# Editing a minibinder against an HxlR-like helix-turn-helix

The target is an HxlR-like helix-turn-helix protein from Chryseobacterium.

Target sequence: MTIKNTNDNLHSLQKFLKLFSGKLRAEIFLLAIKSSLRFNSLLREIEGANKQSLAIALKDLTKAKILQKVTIKSKPLHIEYYLSEKGKLLIPLFEKLEEILVKGKY

Starting binder sequence: SEELKEKLKALAKRMKKMGKEFIKRANEYEEKYDEMKKEGASEEEKKKNIKEMFRFISEFLKRFFIVLKEMDEIEEELEEEEELAFLFNN

All structures and outcomes here are computed by a structure prediction model, and real binding may differ.

## Binder helix 1 at target K96 and L89

The first trial makes the edit N27Y in binder helix 1, where N27 hydrogen-bonds to target K96. The predicted effect is strongly negative, and the model cannot place the binder reliably. A bulky ring probably cannot reproduce the short amide's bond to the lysine. The starting design remains the incumbent, the best design so far and the basis for the next trial.

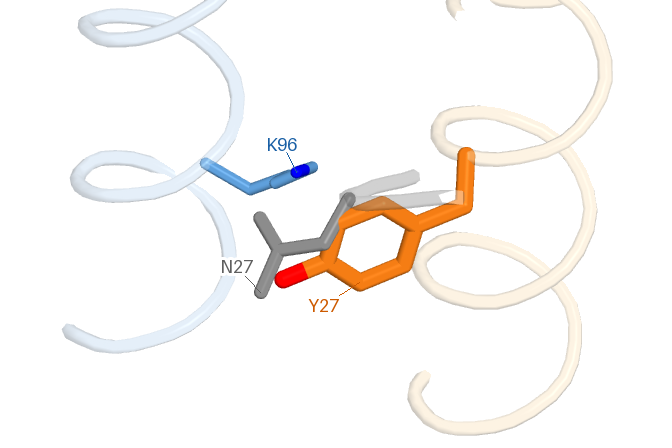
N27Y beside target K96, with the old side chain gray, the new one orange and target residues blue. Each close-up shows one of several predicted models, with close polar atoms joined by dashes; the discussion ignores those that don't recur across predictions.

Earlier in helix 1, A12L replaces an alanine that only grazes target L89. The modelled interaction gets stronger. L12 rests against target K86 and L89, suggesting that its longer hydrophobic side chain fills space the methyl group left empty. A12L enters the incumbent.

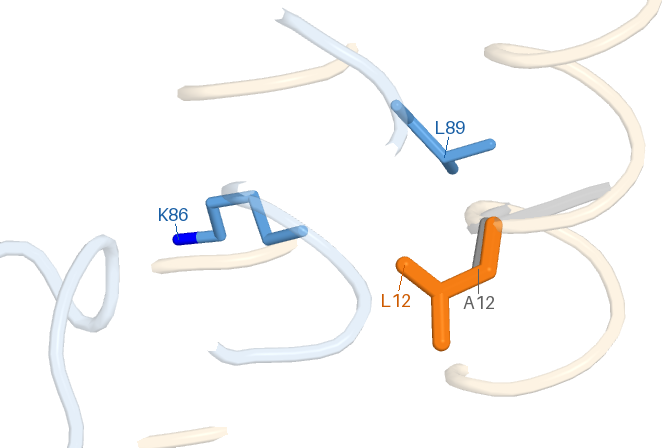
A12L with target K86 and L89, the old binder laid onto the new pose.

## Binder helix 2 and both ends of the target

The next trial combines I50F, K62A and F64M in helix 2. I50 lies against target Y106, K62 brushes target S12, and F64 covers target L90 and L93. This set is expected to hurt. F50 still meets Y106 and A62 sits against target N9 and S12, but M64 loses L93, while binder F54 parts from target I100. Thinner hydrophobic packing may be responsible, though no edit can be singled out. The incumbent stands.

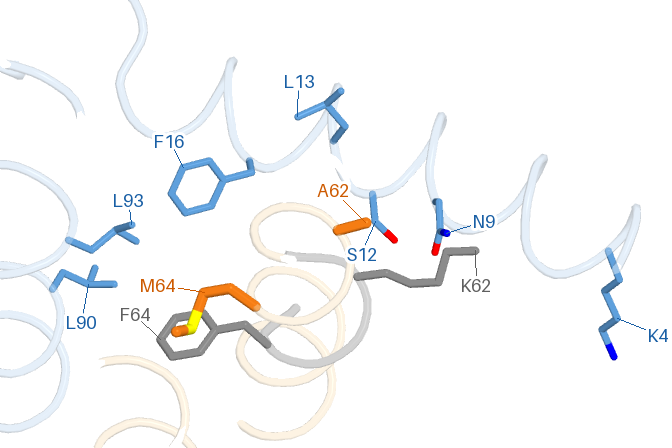
K62A and F64M among target residues including N9, S12, L90 and L93.

F54E changes a binder ring that lies on target I100 and L101. The variant is predicted to bind far worse and has no dependable placement, so it is dropped. Burying a carboxylate against aliphatic side chains would strip away its water without supplying a partner, a likely explanation.

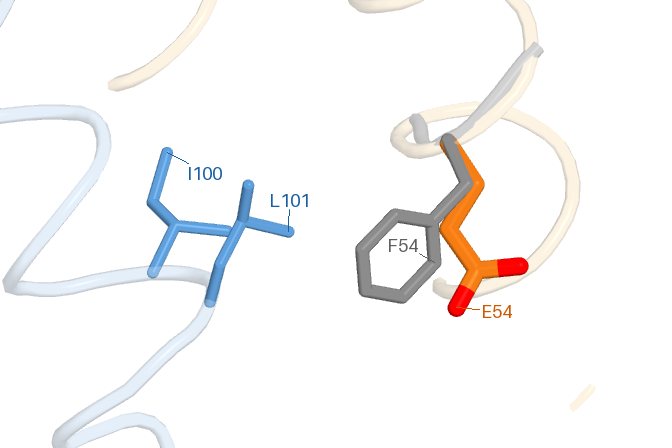
F54E beside target I100 and L101.

I50N and E76T come together. Binder I50 touches target Y106, whereas E76 makes no lasting contact. The predicted effect is positive, and both edits are carried forward. N50 keeps Y106, and T76 stays clear of the target. Elsewhere, binder F54 gains Y106, E30 gains target I100, and L12 gains target E85. A small polar residue at 50 may let the tyrosine settle closer to F54, but the pair's contributions cannot be separated.

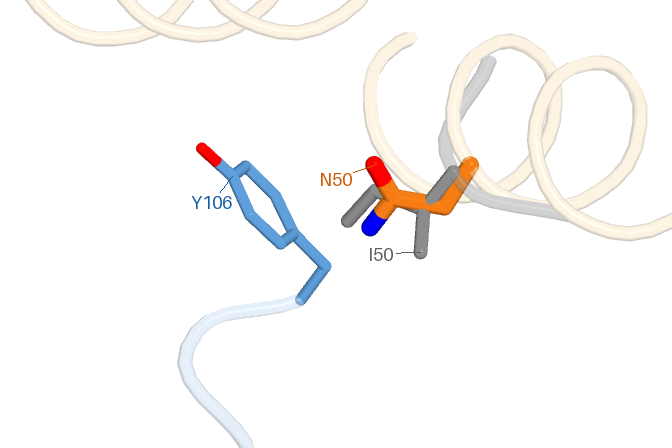
I50N with target Y106, the old binder laid onto the new pose.

Y33R, L61T and F65H span both binder helices. Y33 contacts target Y106, L61 contacts target L97, and F65 rests on target S12, L13 and F16. The modelled interaction gets much weaker, and the binder shifts position. R33 keeps Y106 and hydrogen-bonds to the backbone of target K103, T61 moves to F16, and H65 disengages. The new polar bonding apparently cannot repay the lost hydrophobic surface. None of these edits is kept.

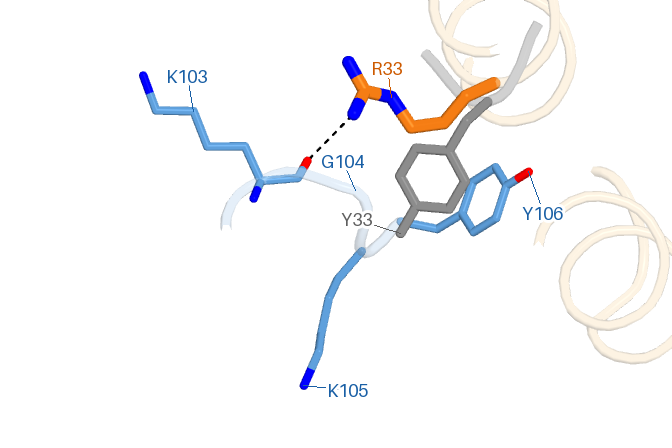
Y33R near target K103 to Y106, the old binder laid onto the new pose.

## Around target K96, I100 and Y106

M53Y and F54V alter binder neighbours that both touch target I100 and Y106, with F54 also reaching L101. The pair is expected to hurt badly, and the model finds no convincing arrangement. Tyrosine may crowd the space of the flexible methionine, or valine may leave a hollow where the ring was. The incumbent is unchanged.

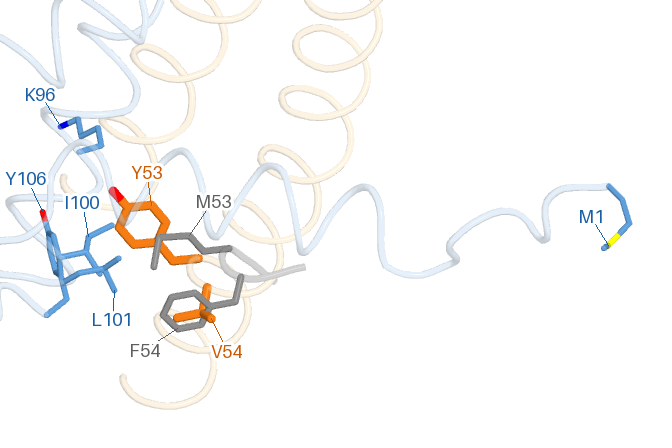
M53Y and F54V with target residues including I100, L101 and Y106.

Next come F22Q, E30D and E79F. Binder F22 lies across target L93, K96 and L97. E30 forms a salt bridge with K96, touches target I100 and hydrogen-bonds to Y106, but sits near the like charge of target E99. E79 just reaches target K65. Predicted binding is far worse, with no trustworthy pose, and the set is discarded. Putting a polar amide among leucines and shortening the reach of residue 30 are both plausible causes.

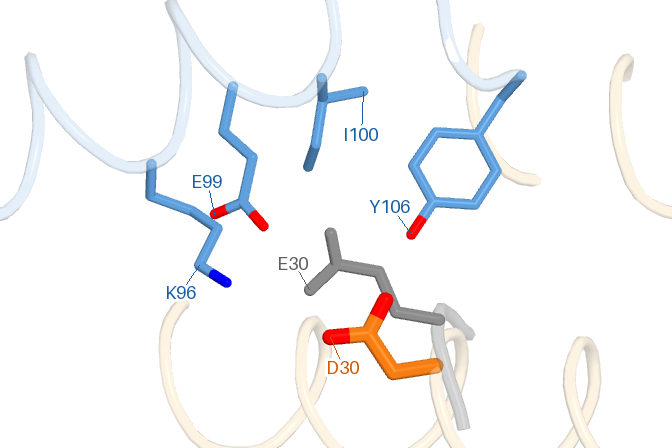
E30D with target K96, E99, I100 and Y106, the variant laid onto the earlier design's pose.

Another trial combines L8K, E30M and L61F. Binder L8 has no regular target partner, E30 again sits between target K96 and E99, and L61 touches target L97. The modelled interaction gets stronger, and all three edits join the incumbent. M30 gives up the salt bridge and hydrogen bond, lying instead against E99 and target I100 and Y106. F61 adds target L13 while keeping L97, and K8 remains unengaged. Relief of charge repulsion and fuller hydrophobic packing could each contribute.

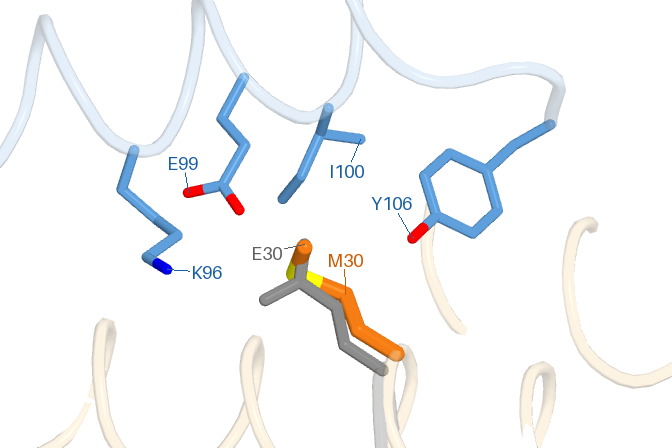
E30M with target K96, E99, I100 and Y106.

M30Y then replaces the binder methionine lying along target E99, I100 and Y106. The predicted effect is strongly negative, and the complex becomes uncertain. A site that accommodates the slender chains of glutamate and methionine may be too narrow for a rigid ring. M30 stays.

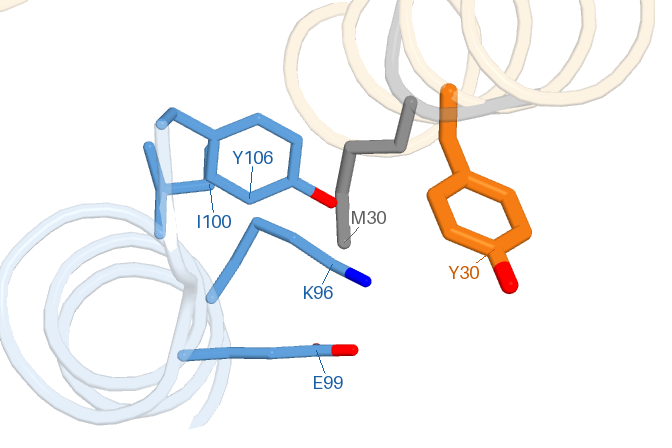
M30Y with target K96, E99, I100 and Y106, the variant laid onto the earlier design's pose.

## Along target L89 and L93, and near N9

In binder helix 1, K16E and G19A change residues that skim target L89 and L93, respectively. The variant is predicted to bind worse and is set aside. E16 now presses on L89 and A19 on L93, so lost contact does not explain the result. The added methyl may crowd a close approach, or the acid may be uncomfortable near target E85.

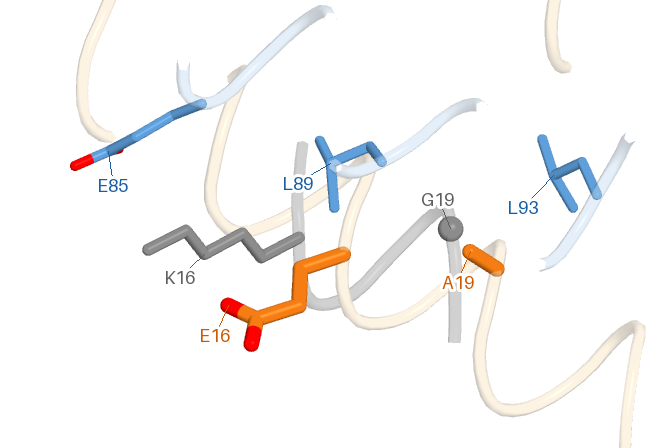
K16E and G19A with target E85, L89 and L93.

S58I and I74L both fall in binder helix 2. S58 makes a backbone hydrogen bond with target N9, while I74 has no consistent contact. The modelled interaction gets much weaker. Neither new residue engages the target, and binder F65 loses target S12 as L12 loses target K86. A branched side chain at 58 may disturb how the target's first helix sits. The incumbent holds.

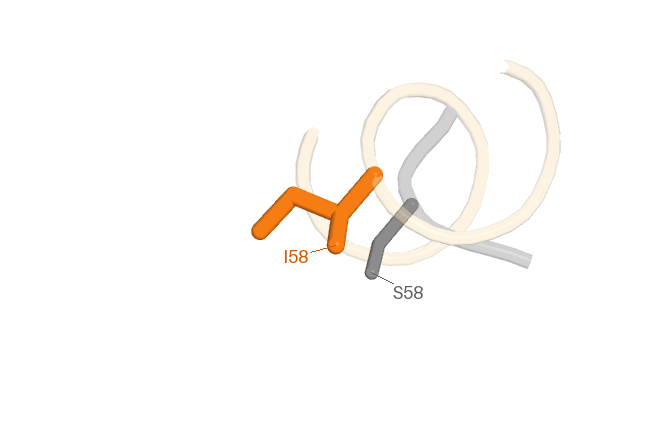
S58I, with the old binder laid onto the new pose and no target residue close enough to draw.

The following trial makes F54M, F65L and E75F. Binder F54 covers target I100, L101 and Y106, and binder F65 covers target S12, L13 and F16. E75 touches target K65 and forms a salt bridge with target K86. These edits are expected to hurt, and are not retained. M54 keeps only L101, L65 loses L13, and F75 merely grazes target E85. A new salt bridge from binder K8 to E85 seems too little to offset the reduced packing and the lost bridge to K86.

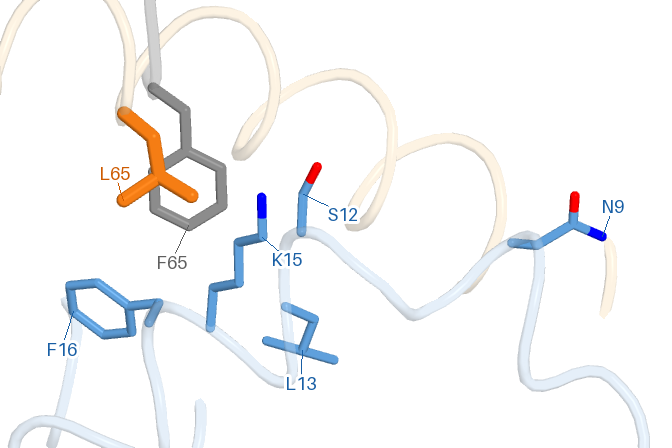
F65L with target residues including S12, L13 and F16.

I23V is paired with S58I. Binder I23 leans on target P92 and K96, and S58 has its bond to target N9. The predicted effect is strongly negative, leaving the incumbent in place. V23 keeps both partners, whereas I58 loses N9 and binder F65 again leaves target S12. The repeated pattern casts suspicion on S58I, although it has not been tested alone.

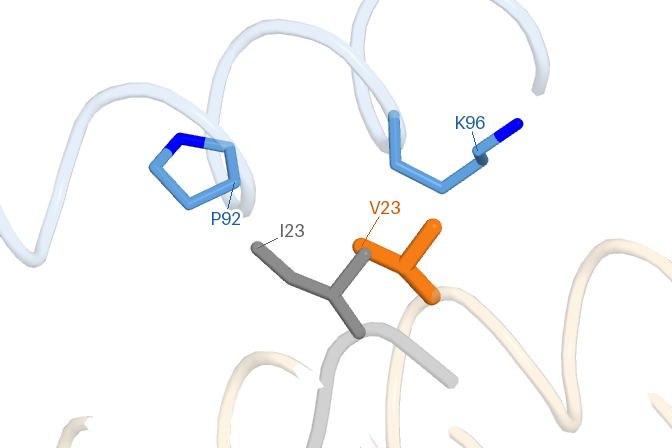
I23V with target P92 and K96.

## The central contacts and their margins

A26E changes a small helix 1 residue tucked against target K96. The variant is predicted to bind far worse, cannot be positioned with confidence, and is dropped. An acid beside a lysine looks attractive, but there is probably no room here for a long, charged side chain.

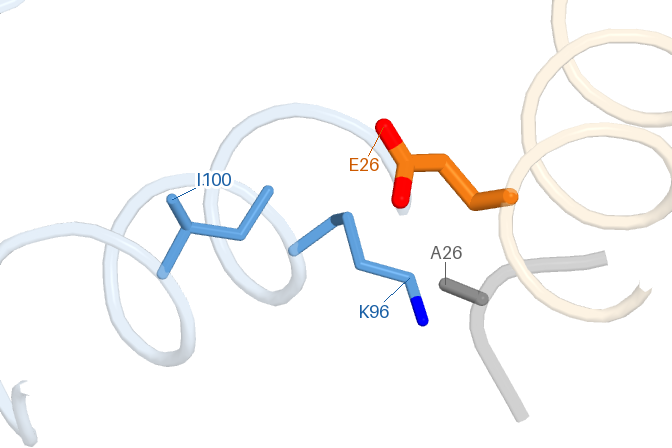
A26E beside target K96 and I100.

F54W, S58I and R63E all lie in binder helix 2. F54 contacts target I100, L101 and Y106, S58 bonds to target N9, and R63 has no stable partner. The modelled interaction gets much weaker, so the incumbent stays. W54 preserves the phenylalanine's contacts, but I58 and E63 make none, and binder E75 loses its salt bridge to target K86. With S58I present again, the result says little about tryptophan itself.

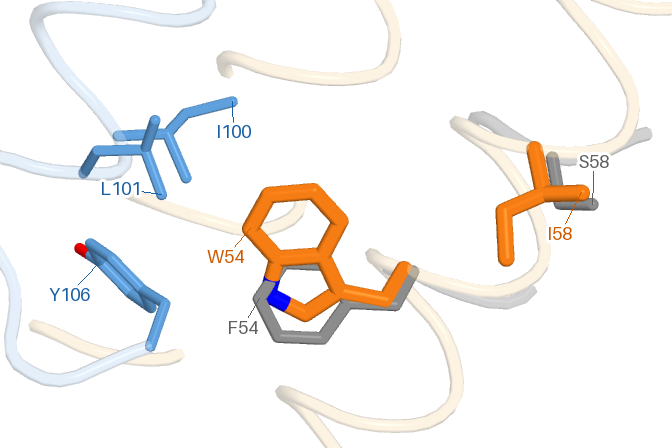
F54W and S58I with target I100, L101 and Y106, the old binder laid onto the new pose.

K46L and E70R change helix 2 residues that have no persistent contact with the target. The predicted effect is negative, and both are left behind. Neither replacement reaches the target. Binder D34 gains a salt bridge to target K105, while binder L12 and E75 let go of target K86. Any effect seems indirect, and the contacts give no clear cause.

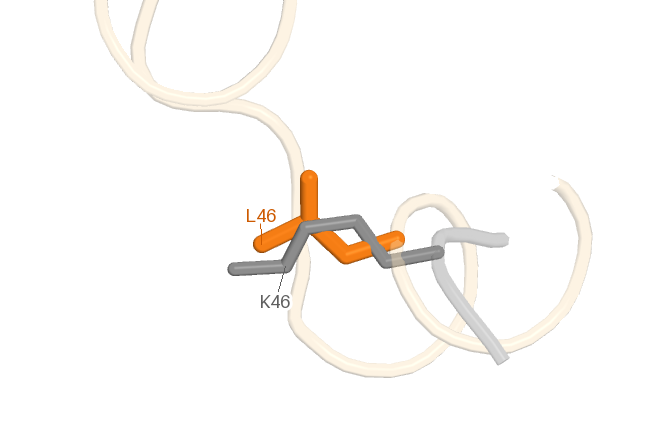
K46L, with no target residue close enough to draw.

F65V shrinks the binder side chain that meets target S12, L13 and F16. It is expected to hurt considerably, and F65 is retained. V65 touches the same residues, although L12 and E75 again lose target K86. Valine presumably buries less of the patch than a broad ring does, and it is also less comfortable in a helix.

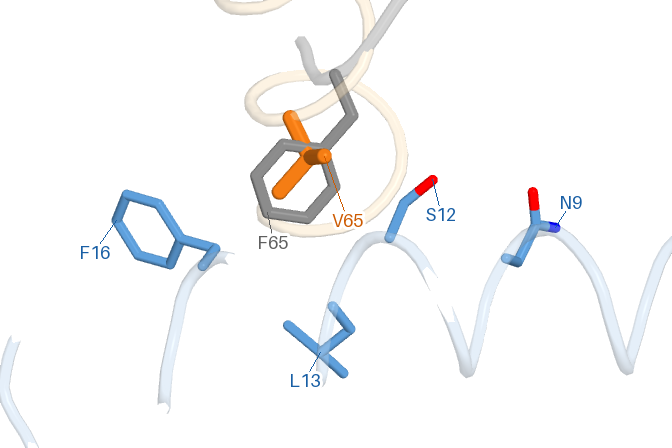
F65V with target N9, S12, L13 and F16.

F22L, N27Q and F54I each preserve the general chemistry of a binder residue. F22 touches target L93 and K96, N27 hydrogen-bonds to K96, and F54 lies on target I100, L101 and Y106. Predicted binding is far worse, the placement is unreliable, and the edits are rejected. Shape and reach seem to matter as well as chemical class, though the blame cannot be divided.

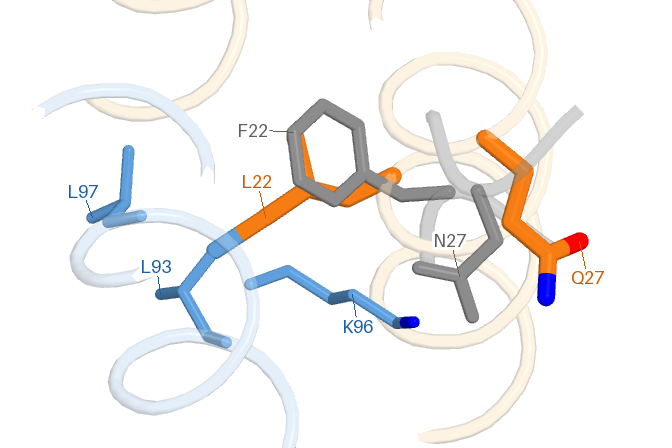
F22L and N27Q with target L93, K96 and L97.

## What the target wants from a binder

The best design overall carries L8K, A12L, E30M, I50N, L61F and E76T. It is predicted to bind far better than the starting design, with a confidently modelled interface.

Final binder sequence: SEELKEKKKALLKRMKKMGKEFIKRANEYMEKYDEMKKEGASEEEKKKNNKEMFRFISEFFKRFFIVLKEMDEIETELEEEEELAFLFNN

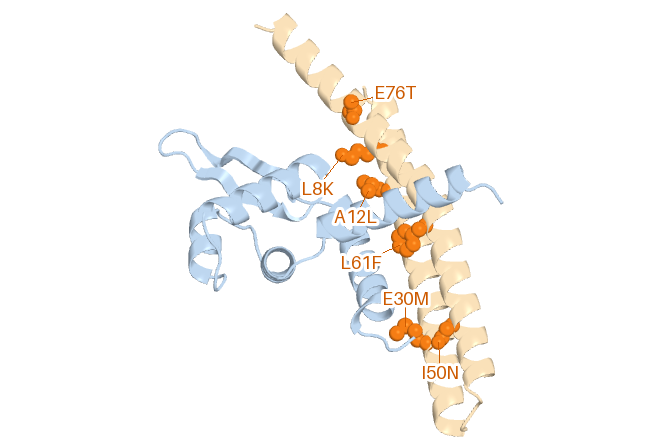
The final complex, with the target pale blue, the binder pale orange and side chains that differ from the start as orange spheres.

The predictions favor broad hydrophobic coverage of target L13, F16, L90, L93, L97, I100 and L101, supplied largely by binder phenylalanines 22, 54, 60, 61, 64 and 65. Single edits support F54 and F65 most directly. Leucine is preferred to alanine at binder 12, beside target E85 and K86, the only gain traced to one edit.

Around target K96, the predictions favor a small residue at binder 26 and asparagine at 27. Near target I100 and Y106, they favor flexible methionines at 30 and 53, with Y33 and N50 alongside, though this evidence comes mostly from combined edits. At the margins, the best design keeps S58 bonded to target N9, and the acids D72, E75 and E79 paired with target K86 and K65.

The modelled results argue against a charge at binder 26 or 54, tyrosine at 27 or 30, a small side chain at 65 and, less directly, isoleucine at 58.